The target is a DUF2493 domain-containing protein from Actinomycetes. The site of interest centers on one of its strands, with the adjoining loops and helices around it. The binder is a nanobody, numbered sequentially along its chain rather than by an antibody scheme.

Target sequence: MTTPRVLVTGSRTWTDTTVIRDALAKIWQWRPDTVLVTGACPRGADRLAEECWTHWGGQIEQWLADWDRHGRAAGFRRNEHMVAAGADYCLAFIHDNSRGATHCAQAAQRAGIHTVIHRNCHSSTTKD

Starting nanobody: QVQLQESGGGLVQPGGSLRLSCAASGFTISNGVMGWFRQAPGKEREFVAASLTSRGTTNYADSVKGRFTISTDNAKNTVYLQMNSLNSGDTAVYYCAAVRDGRVIYSNAEYYDYWGQGTQVTVSS

Here is the predicted structure of the unmutated complex.
Amino acid sequence: MTTPRVLVTGSRTWTDTTVIRDALAKIWQWRPDTVLVTGACPRGADRLAEECWTHWGGQIEQWLADWDRHGRAAGFRRNEHMVAAGADYCLAFIHDNSRGATHCAQAAQRAGIHTVIHRNCHSSTTKD
Amino acid sequence: QVQLQESGGGLVQPGGSLRLSCAASGFTISNGVMGWFRQAPGKEREFVAASLTSRGTTNYADSVKGRFTISTDNAKNTVYLQMNSLNSGDTAVYYCAAVRDGRVIYSNAEYYDYWGQGTQVTVSS
């Protein structure tokens, strides 16, 4: 039985810790040995998810971008490699239609990864 | 070329403290993951602490939680390990390690590409 992997992607502006914690709690109840896979972004969804998972004692796999080699494209290339490595679930946390988070979530879906998208729009109660 | 140089080791009495430093060159520590590992004679290297550096998130081996603190000074491109309440089980050579890109699991030495030469910490009874 292989260790489950859950990919987290999301906006650097995501601040709702409760949504992230509740989503991760479901994974924890299922398989606490799951490896949380992130792009190591310093703020937002990646940071909040990593803080929650490590608080519970979970294992984290980070994917570091090669900024020296690829400059501004490094994040995109890192995300391609991260998705290509596969996961059992993708949890996406998208604030105000963040282009990077949206694109990463879509790449996970195209790769056949079961993806759950959480959206947070500022102040608006409109549902699209 | 990436180089990591540890310093700050030495002889200390049980209950004492030491601060280890790891100066990095050829690599910006805020762009990667920095780790501390240790190896006692005749034993395998074991994980001590890691800073998931772009983020400030830290992780520790169970044997050092609450006693050791990893920190970074990005301006000096230096990683520290503050070791408090030292006991004889902490006697080892301490190694600084880094990975700047690709996949990493912070507690697994096999993912770290760059290693310092080590600094000896001895806790005398």

Every structure here, and every verdict on whether binding rises, falls or holds, is computed rather than measured.

## Mutant 1: I105R

Q: Is I105R, in the binder's CDR3, predicted to bind more strongly than the starting design?

A: Yes, more strongly. Isoleucine rests against target Q59 and E61. Arginine adds a salt bridge to E61, hydrogen-bonds to Q59 and reaches V35, while binder Y106 settles against target I60. These gains apparently outweigh the like charge of target R5 nearby. The replacement is kept.

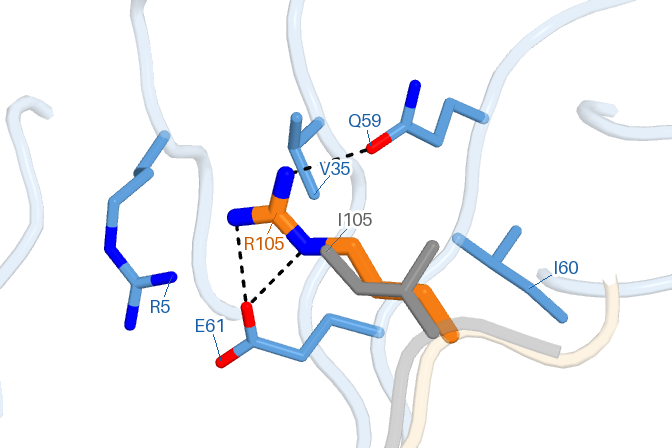
I105R beside target R5, V35, Q59 and E61, with the old side chain gray, the new one orange and target residues blue. In every panel, a dashed line is a polar contact in that particular model; only those that persist from model to model count as bonds in the text.

## Mutant 2: T57L

Q: Does T57L, in CDR2, push predicted affinity up or down from the best design so far?

A: Up. Threonine only grazes target E51, whereas leucine lies against both E50 and E51, probably using the nonpolar stems of these helix glutamates. It carries forward.

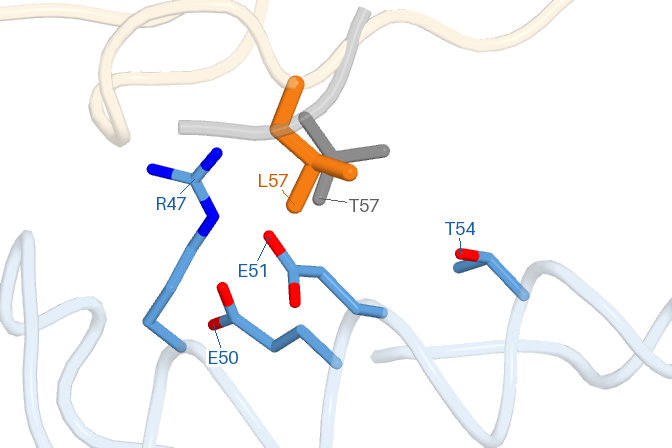
T57L with target R47, E50, E51 and T54.

## Mutant 3: R105L

Q: Would R105L be expected to disrupt binding?

A: Yes, severely, and the model finds no convincing pose. Leucine cannot reproduce arginine's salt bridge to target E61, a plausible reason for the loss. R105 stays.

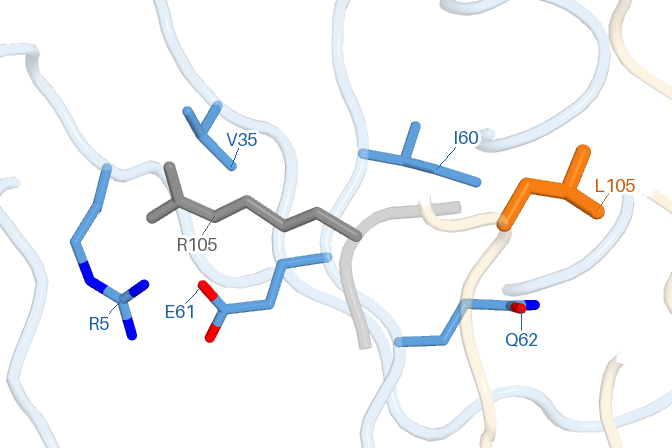
R105L laid onto the earlier design's pose, near target R5, V35 and E61.

## Mutant 4: S30R and D101G

Q: True or false: with S30R in CDR1 and D101G in CDR3, predicted binding roughly matches the best design so far?

A: True. Neither residue at binder position 30 makes steady contact. Glycine removes D101's like-charge encounter with target D66, but also most of its contact. Meanwhile, binder R100 forms a salt bridge to D66 and binder N31 meets target W67. Gains and losses may cancel, and neither replacement is kept.

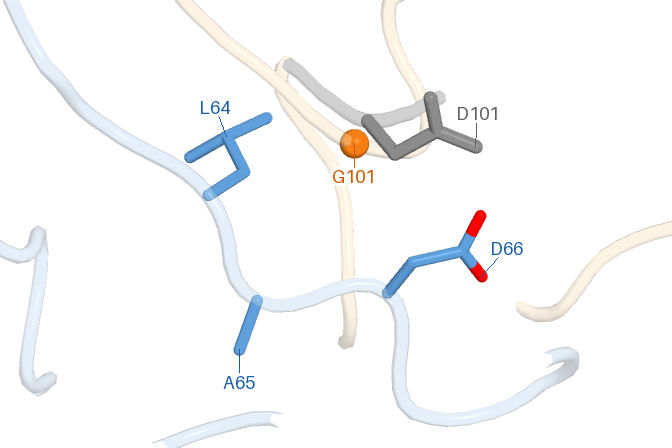
D101G beside target L64, A65 and D66.

## Mutant 5: D101L and R105N

Q: Does combining D101L and R105N give a stronger predicted binder?

A: No, a far weaker one. L101 touches target L64 instead of D66, while binder V33 and V99 lose their hold on L64. N105 still touches target E61, but without the salt bridge or the reach to V35. Either replacement could be responsible, and both are dropped.

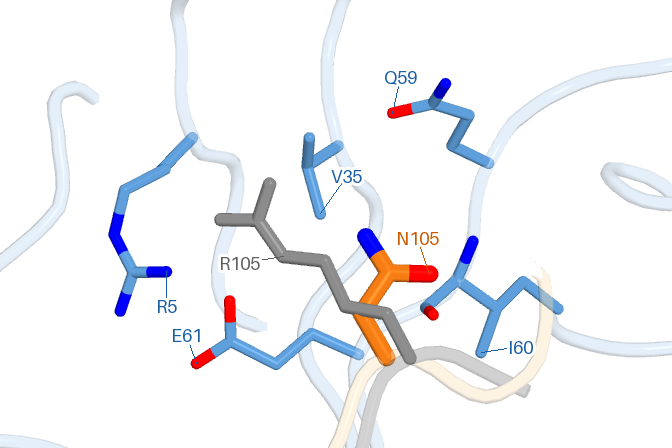
R105N with target V35, Q59 and E61.

## Mutant 6: V104Y and S107T

Q: Which way do V104Y and S107T, both in CDR3, move the modelled affinity?

A: Sharply down. Tyrosine keeps valine's backbone hydrogen bond to target Q62 and its contacts with Q62 and L64, even adding a hydrogen bond. Position 107 only brushes target Q59 either way. Binder R55 gains contact with target P42, but binder L57 loses target E50 and binder D101 loses target D66. The bulky ring may shift the fit, though the contacts don't fully explain the drop. Neither is kept.

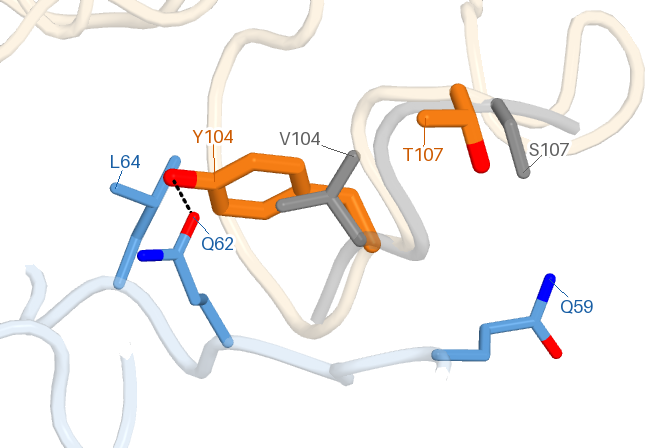
V104Y and S107T with target Q59, Q62 and L64.

## Mutant 7: R55S and E110K

Q: Would R55S in CDR2, together with E110K in CDR3, disrupt predicted binding?

A: No, the pair enhances it. Serine preserves the backbone hydrogen bond to target R47 and nestles against P42 and R47. Removing a positive charge near that arginine may help. Position 110 makes no steady contact before or after, but its contribution can't be separated out. Both carry forward.

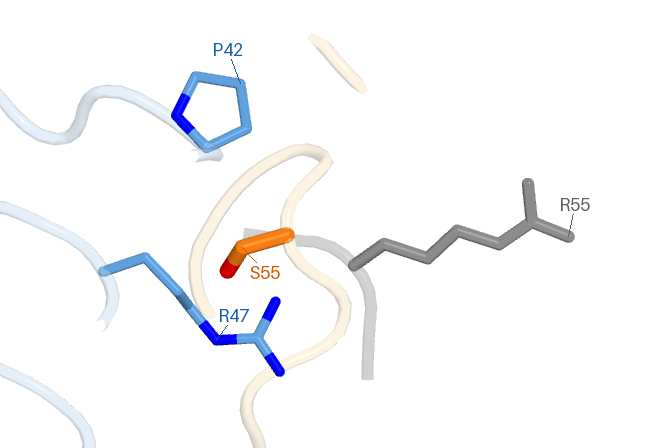
R55S beside target P42 and R47.

## Mutant 8: G102Y

Q: True or false: G102Y, in CDR3, is predicted to bind about as well as the best design so far?

A: False; it binds far worse in the model. The backbone hydrogen bond to target L64 survives, and the ring reaches target W63 and H81. However, binder V99 loses target L64 and binder D101 pulls away from target D66. The loop probably needs glycine's small size or flexibility to sit properly, so G102 stays.

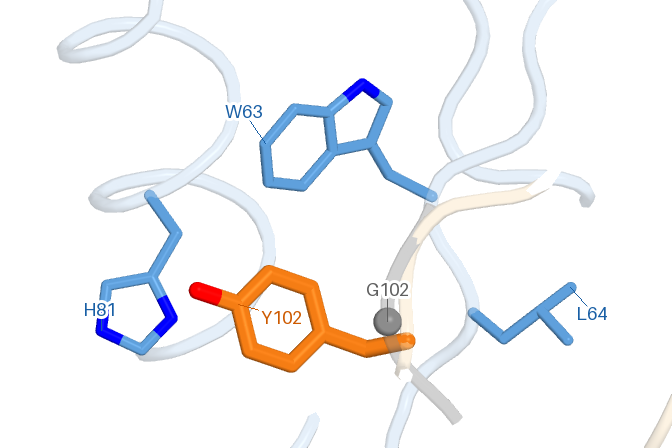
G102Y with target W63, L64 and H81.

## Mutant 9: G102L and Y106G

Q: Is the CDR3 double mutant G102L with Y106G expected to bind more strongly?

A: No, much more weakly, with no reliable pose to inspect. It puts a side chain on the glycine that bonds to target L64's backbone and removes the ring that leans on target I60. Both changes could hurt, and both are discarded.

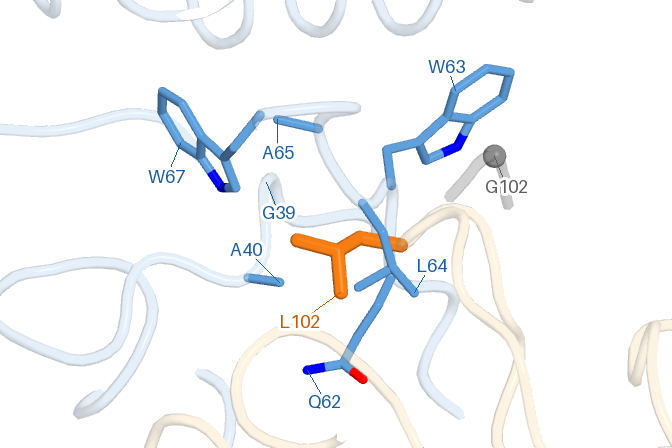
G102L laid onto the earlier design's pose, near target W63, L64 and A65.

## Mutant 10: N59T and V104A

Q: Do N59T in CDR2 and V104A in CDR3 raise or lower predicted affinity?

A: They lower it greatly. Binder position 59 loses its contact with target T54. Alanine at 104 retains the backbone bond to target Q62 but gives up valine's packing against Q62 and L64. The lost contact is a likely cause, though the two effects can't be separated. The pair is dropped.

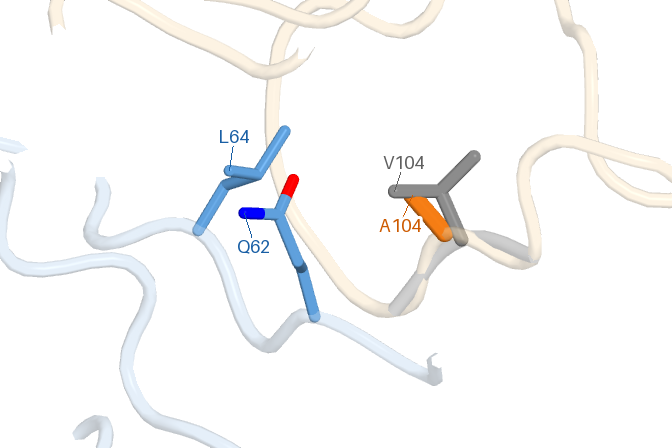
V104A beside target Q62 and L64.

## Mutant 11: R103L

Q: Would R103L, in CDR3, disrupt binding in the model?

A: Yes, badly. Leucine still lies against target E61 and W63, but arginine's salt bridge to E61 disappears, and binder Y106 loses target I60. A purely nonpolar side chain seems a poor neighbor for that glutamate. R103 stays.

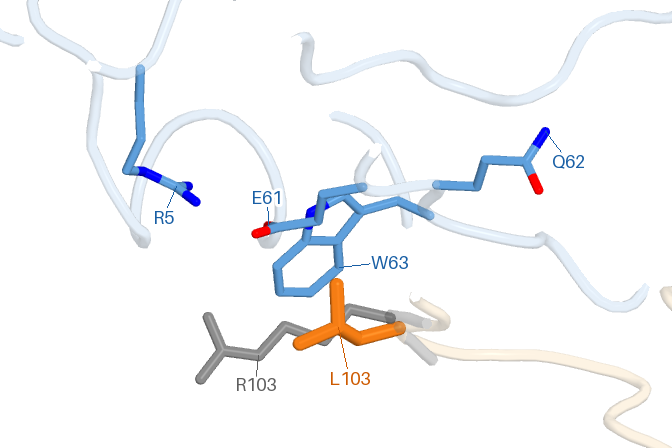
R103L with target R5, E61 and W63.

## Mutant 12: Y106I

Q: True or false: Y106I and the best design so far have about equal predicted affinity?

A: False; the mutant is predicted to bind worse. Tyrosine rests against target I60, which the shorter isoleucine hardly reaches. Being hydrophobic is apparently not enough here, and the tyrosine remains.

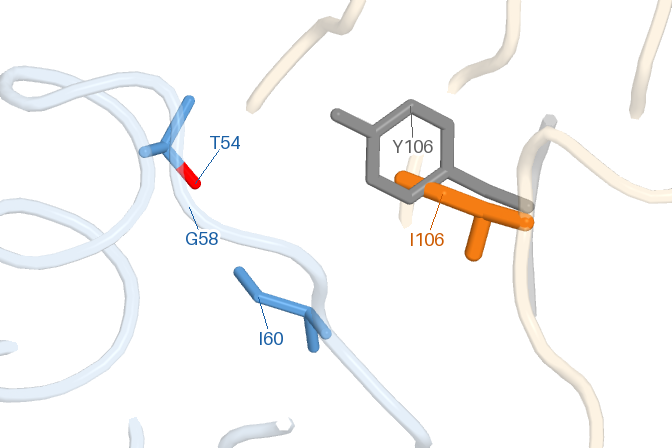
Y106I near target T54, G58 and I60.

## Mutant 13: L52N and D101Y

Q: Do L52N in CDR2 and D101Y in CDR3 make a stronger predicted binder?

A: Yes, stronger. L52 only skims target I60 and Q62, whereas asparagine hydrogen-bonds to Q62. Y101 keeps the contact with target D66 without aspartate's repelling charge. Binder R100 gains a salt bridge to target D68, and binder Y106 trades target I60 for contact and a hydrogen bond with Q62. Binder S55 loses some packing against target R47. Neither replacement can claim the credit alone, and both are kept.

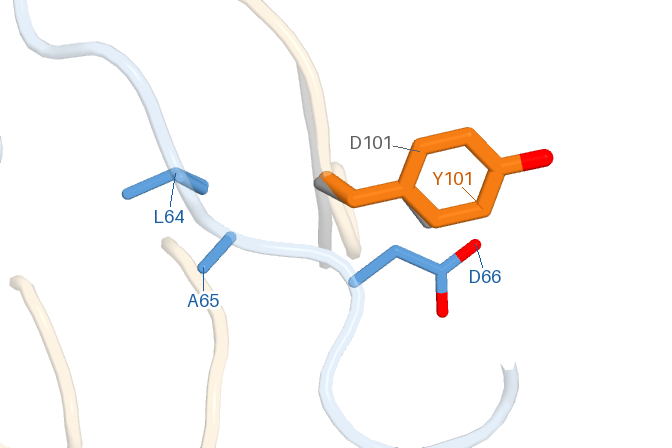
D101Y beside target L64, A65 and D66.

## Mutant 14: S55M

Q: Does S55M send the computed affinity up or down?

A: Down. Methionine keeps the backbone bond to target R47 and the contact with P42, and also touches A40, C41 and E50. But it forfeits the side-chain hydrogen bond that serine now makes to R47. A small polar residue seems to suit this spot better than a long one, so S55 stays.

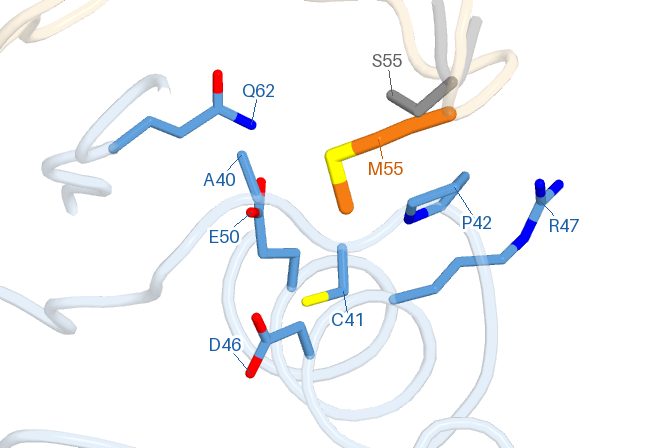
S55M among target A40, C41, P42, R47 and E50.

## Mutant 15: R103K

Q: Would R103K be expected to disrupt binding?

A: No, predicted binding looks undisturbed. Lysine lies against target E61 and W63, with neither the salt bridge to E61 nor the close approach to target R5. That bridge therefore seems dispensable when the side chain remains long and polar. With no clear gain, R103 is retained.

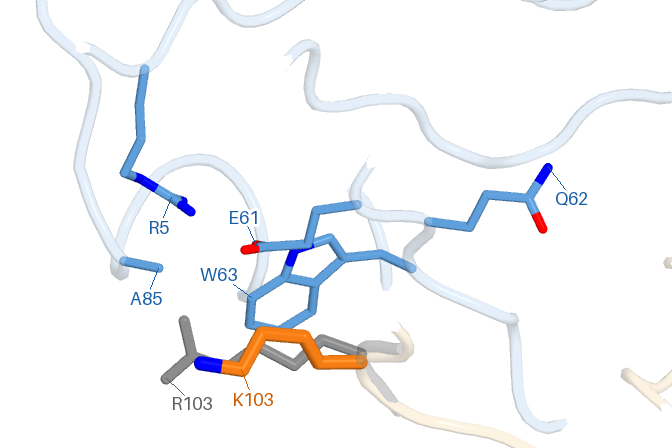
R103K with target R5, E61 and W63.

## Mutant 16: Y101H and R103Q

Q: True or false: Y101H with R103Q is predicted to bind about as well as the best design so far?

A: True. Histidine sits against target D66 as tyrosine does. Glutamine keeps the contacts with target E61 and W63 and swaps the salt bridge for a hydrogen bond, suggesting that polarity matters more than charge at 103. Neither is adopted.

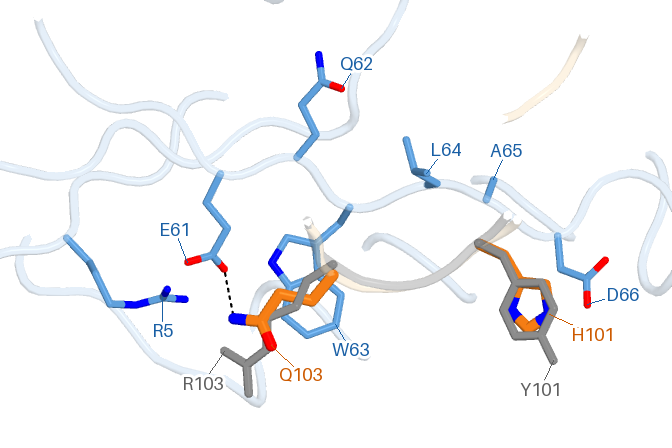
R103Q and Y101H with target E61, W63 and D66.

## What this target wants

The best design overall is mutant 13, carrying L52N, R55S, T57L, D101Y, I105R and E110K. It is predicted to bind far better than the start, with a confidently modelled interface.

Final nanobody: QVQLQESGGGLVQPGGSLRLSCAASGFTISNGVMGWFRQAPGKEREFVAASNTSSGLTNYADSVKGRFTISTDNAKNTVYLQMNSLNSGDTAVYYCAAVRYGRVRYSNAKYYDYWGQGTQVTVSS

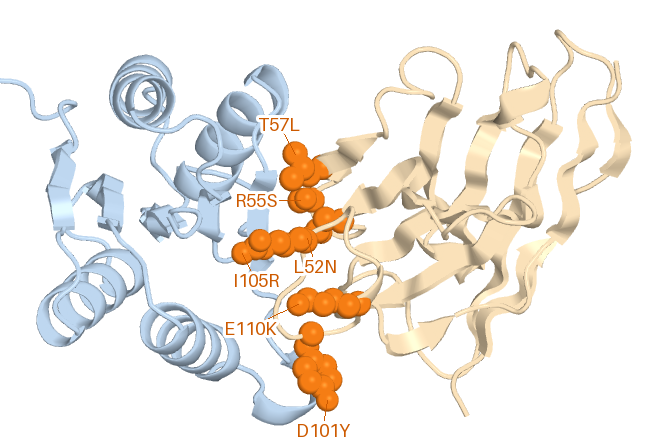
The whole final complex, with the target pale blue, the binder pale orange and side chains that differ from the start as orange spheres.

The predictions favor a CDR3 laid along the target's Q59 to W63 strand and the loop beyond it. Binder G102 and V104 make backbone hydrogen bonds to target L64 and Q62, while binder V33, V99 and V104 gather around L64. Glycine is preferred at 102, and valine looks safest at 104, although its alternatives come only in pairs.

Target E61 favors arginine at binder position 105 and a long polar residue at 103. Target Q62 takes hydrogen bonds from binder N52 and Y106. By the acidic D66 and D68, the favored arrangement is a neutral ring at binder position 101 and arginine at 100. In CDR2, serine at 55 and leucine at 57 suit the target's P42, R47 and E50.

The predictions argue against leucine at 103 or 105, bulk at 102, a long side chain at 55 and removing the ring at 106. Extra contacts are no guarantee of better predicted binding when they cost a hydrogen bond or displace their neighbors.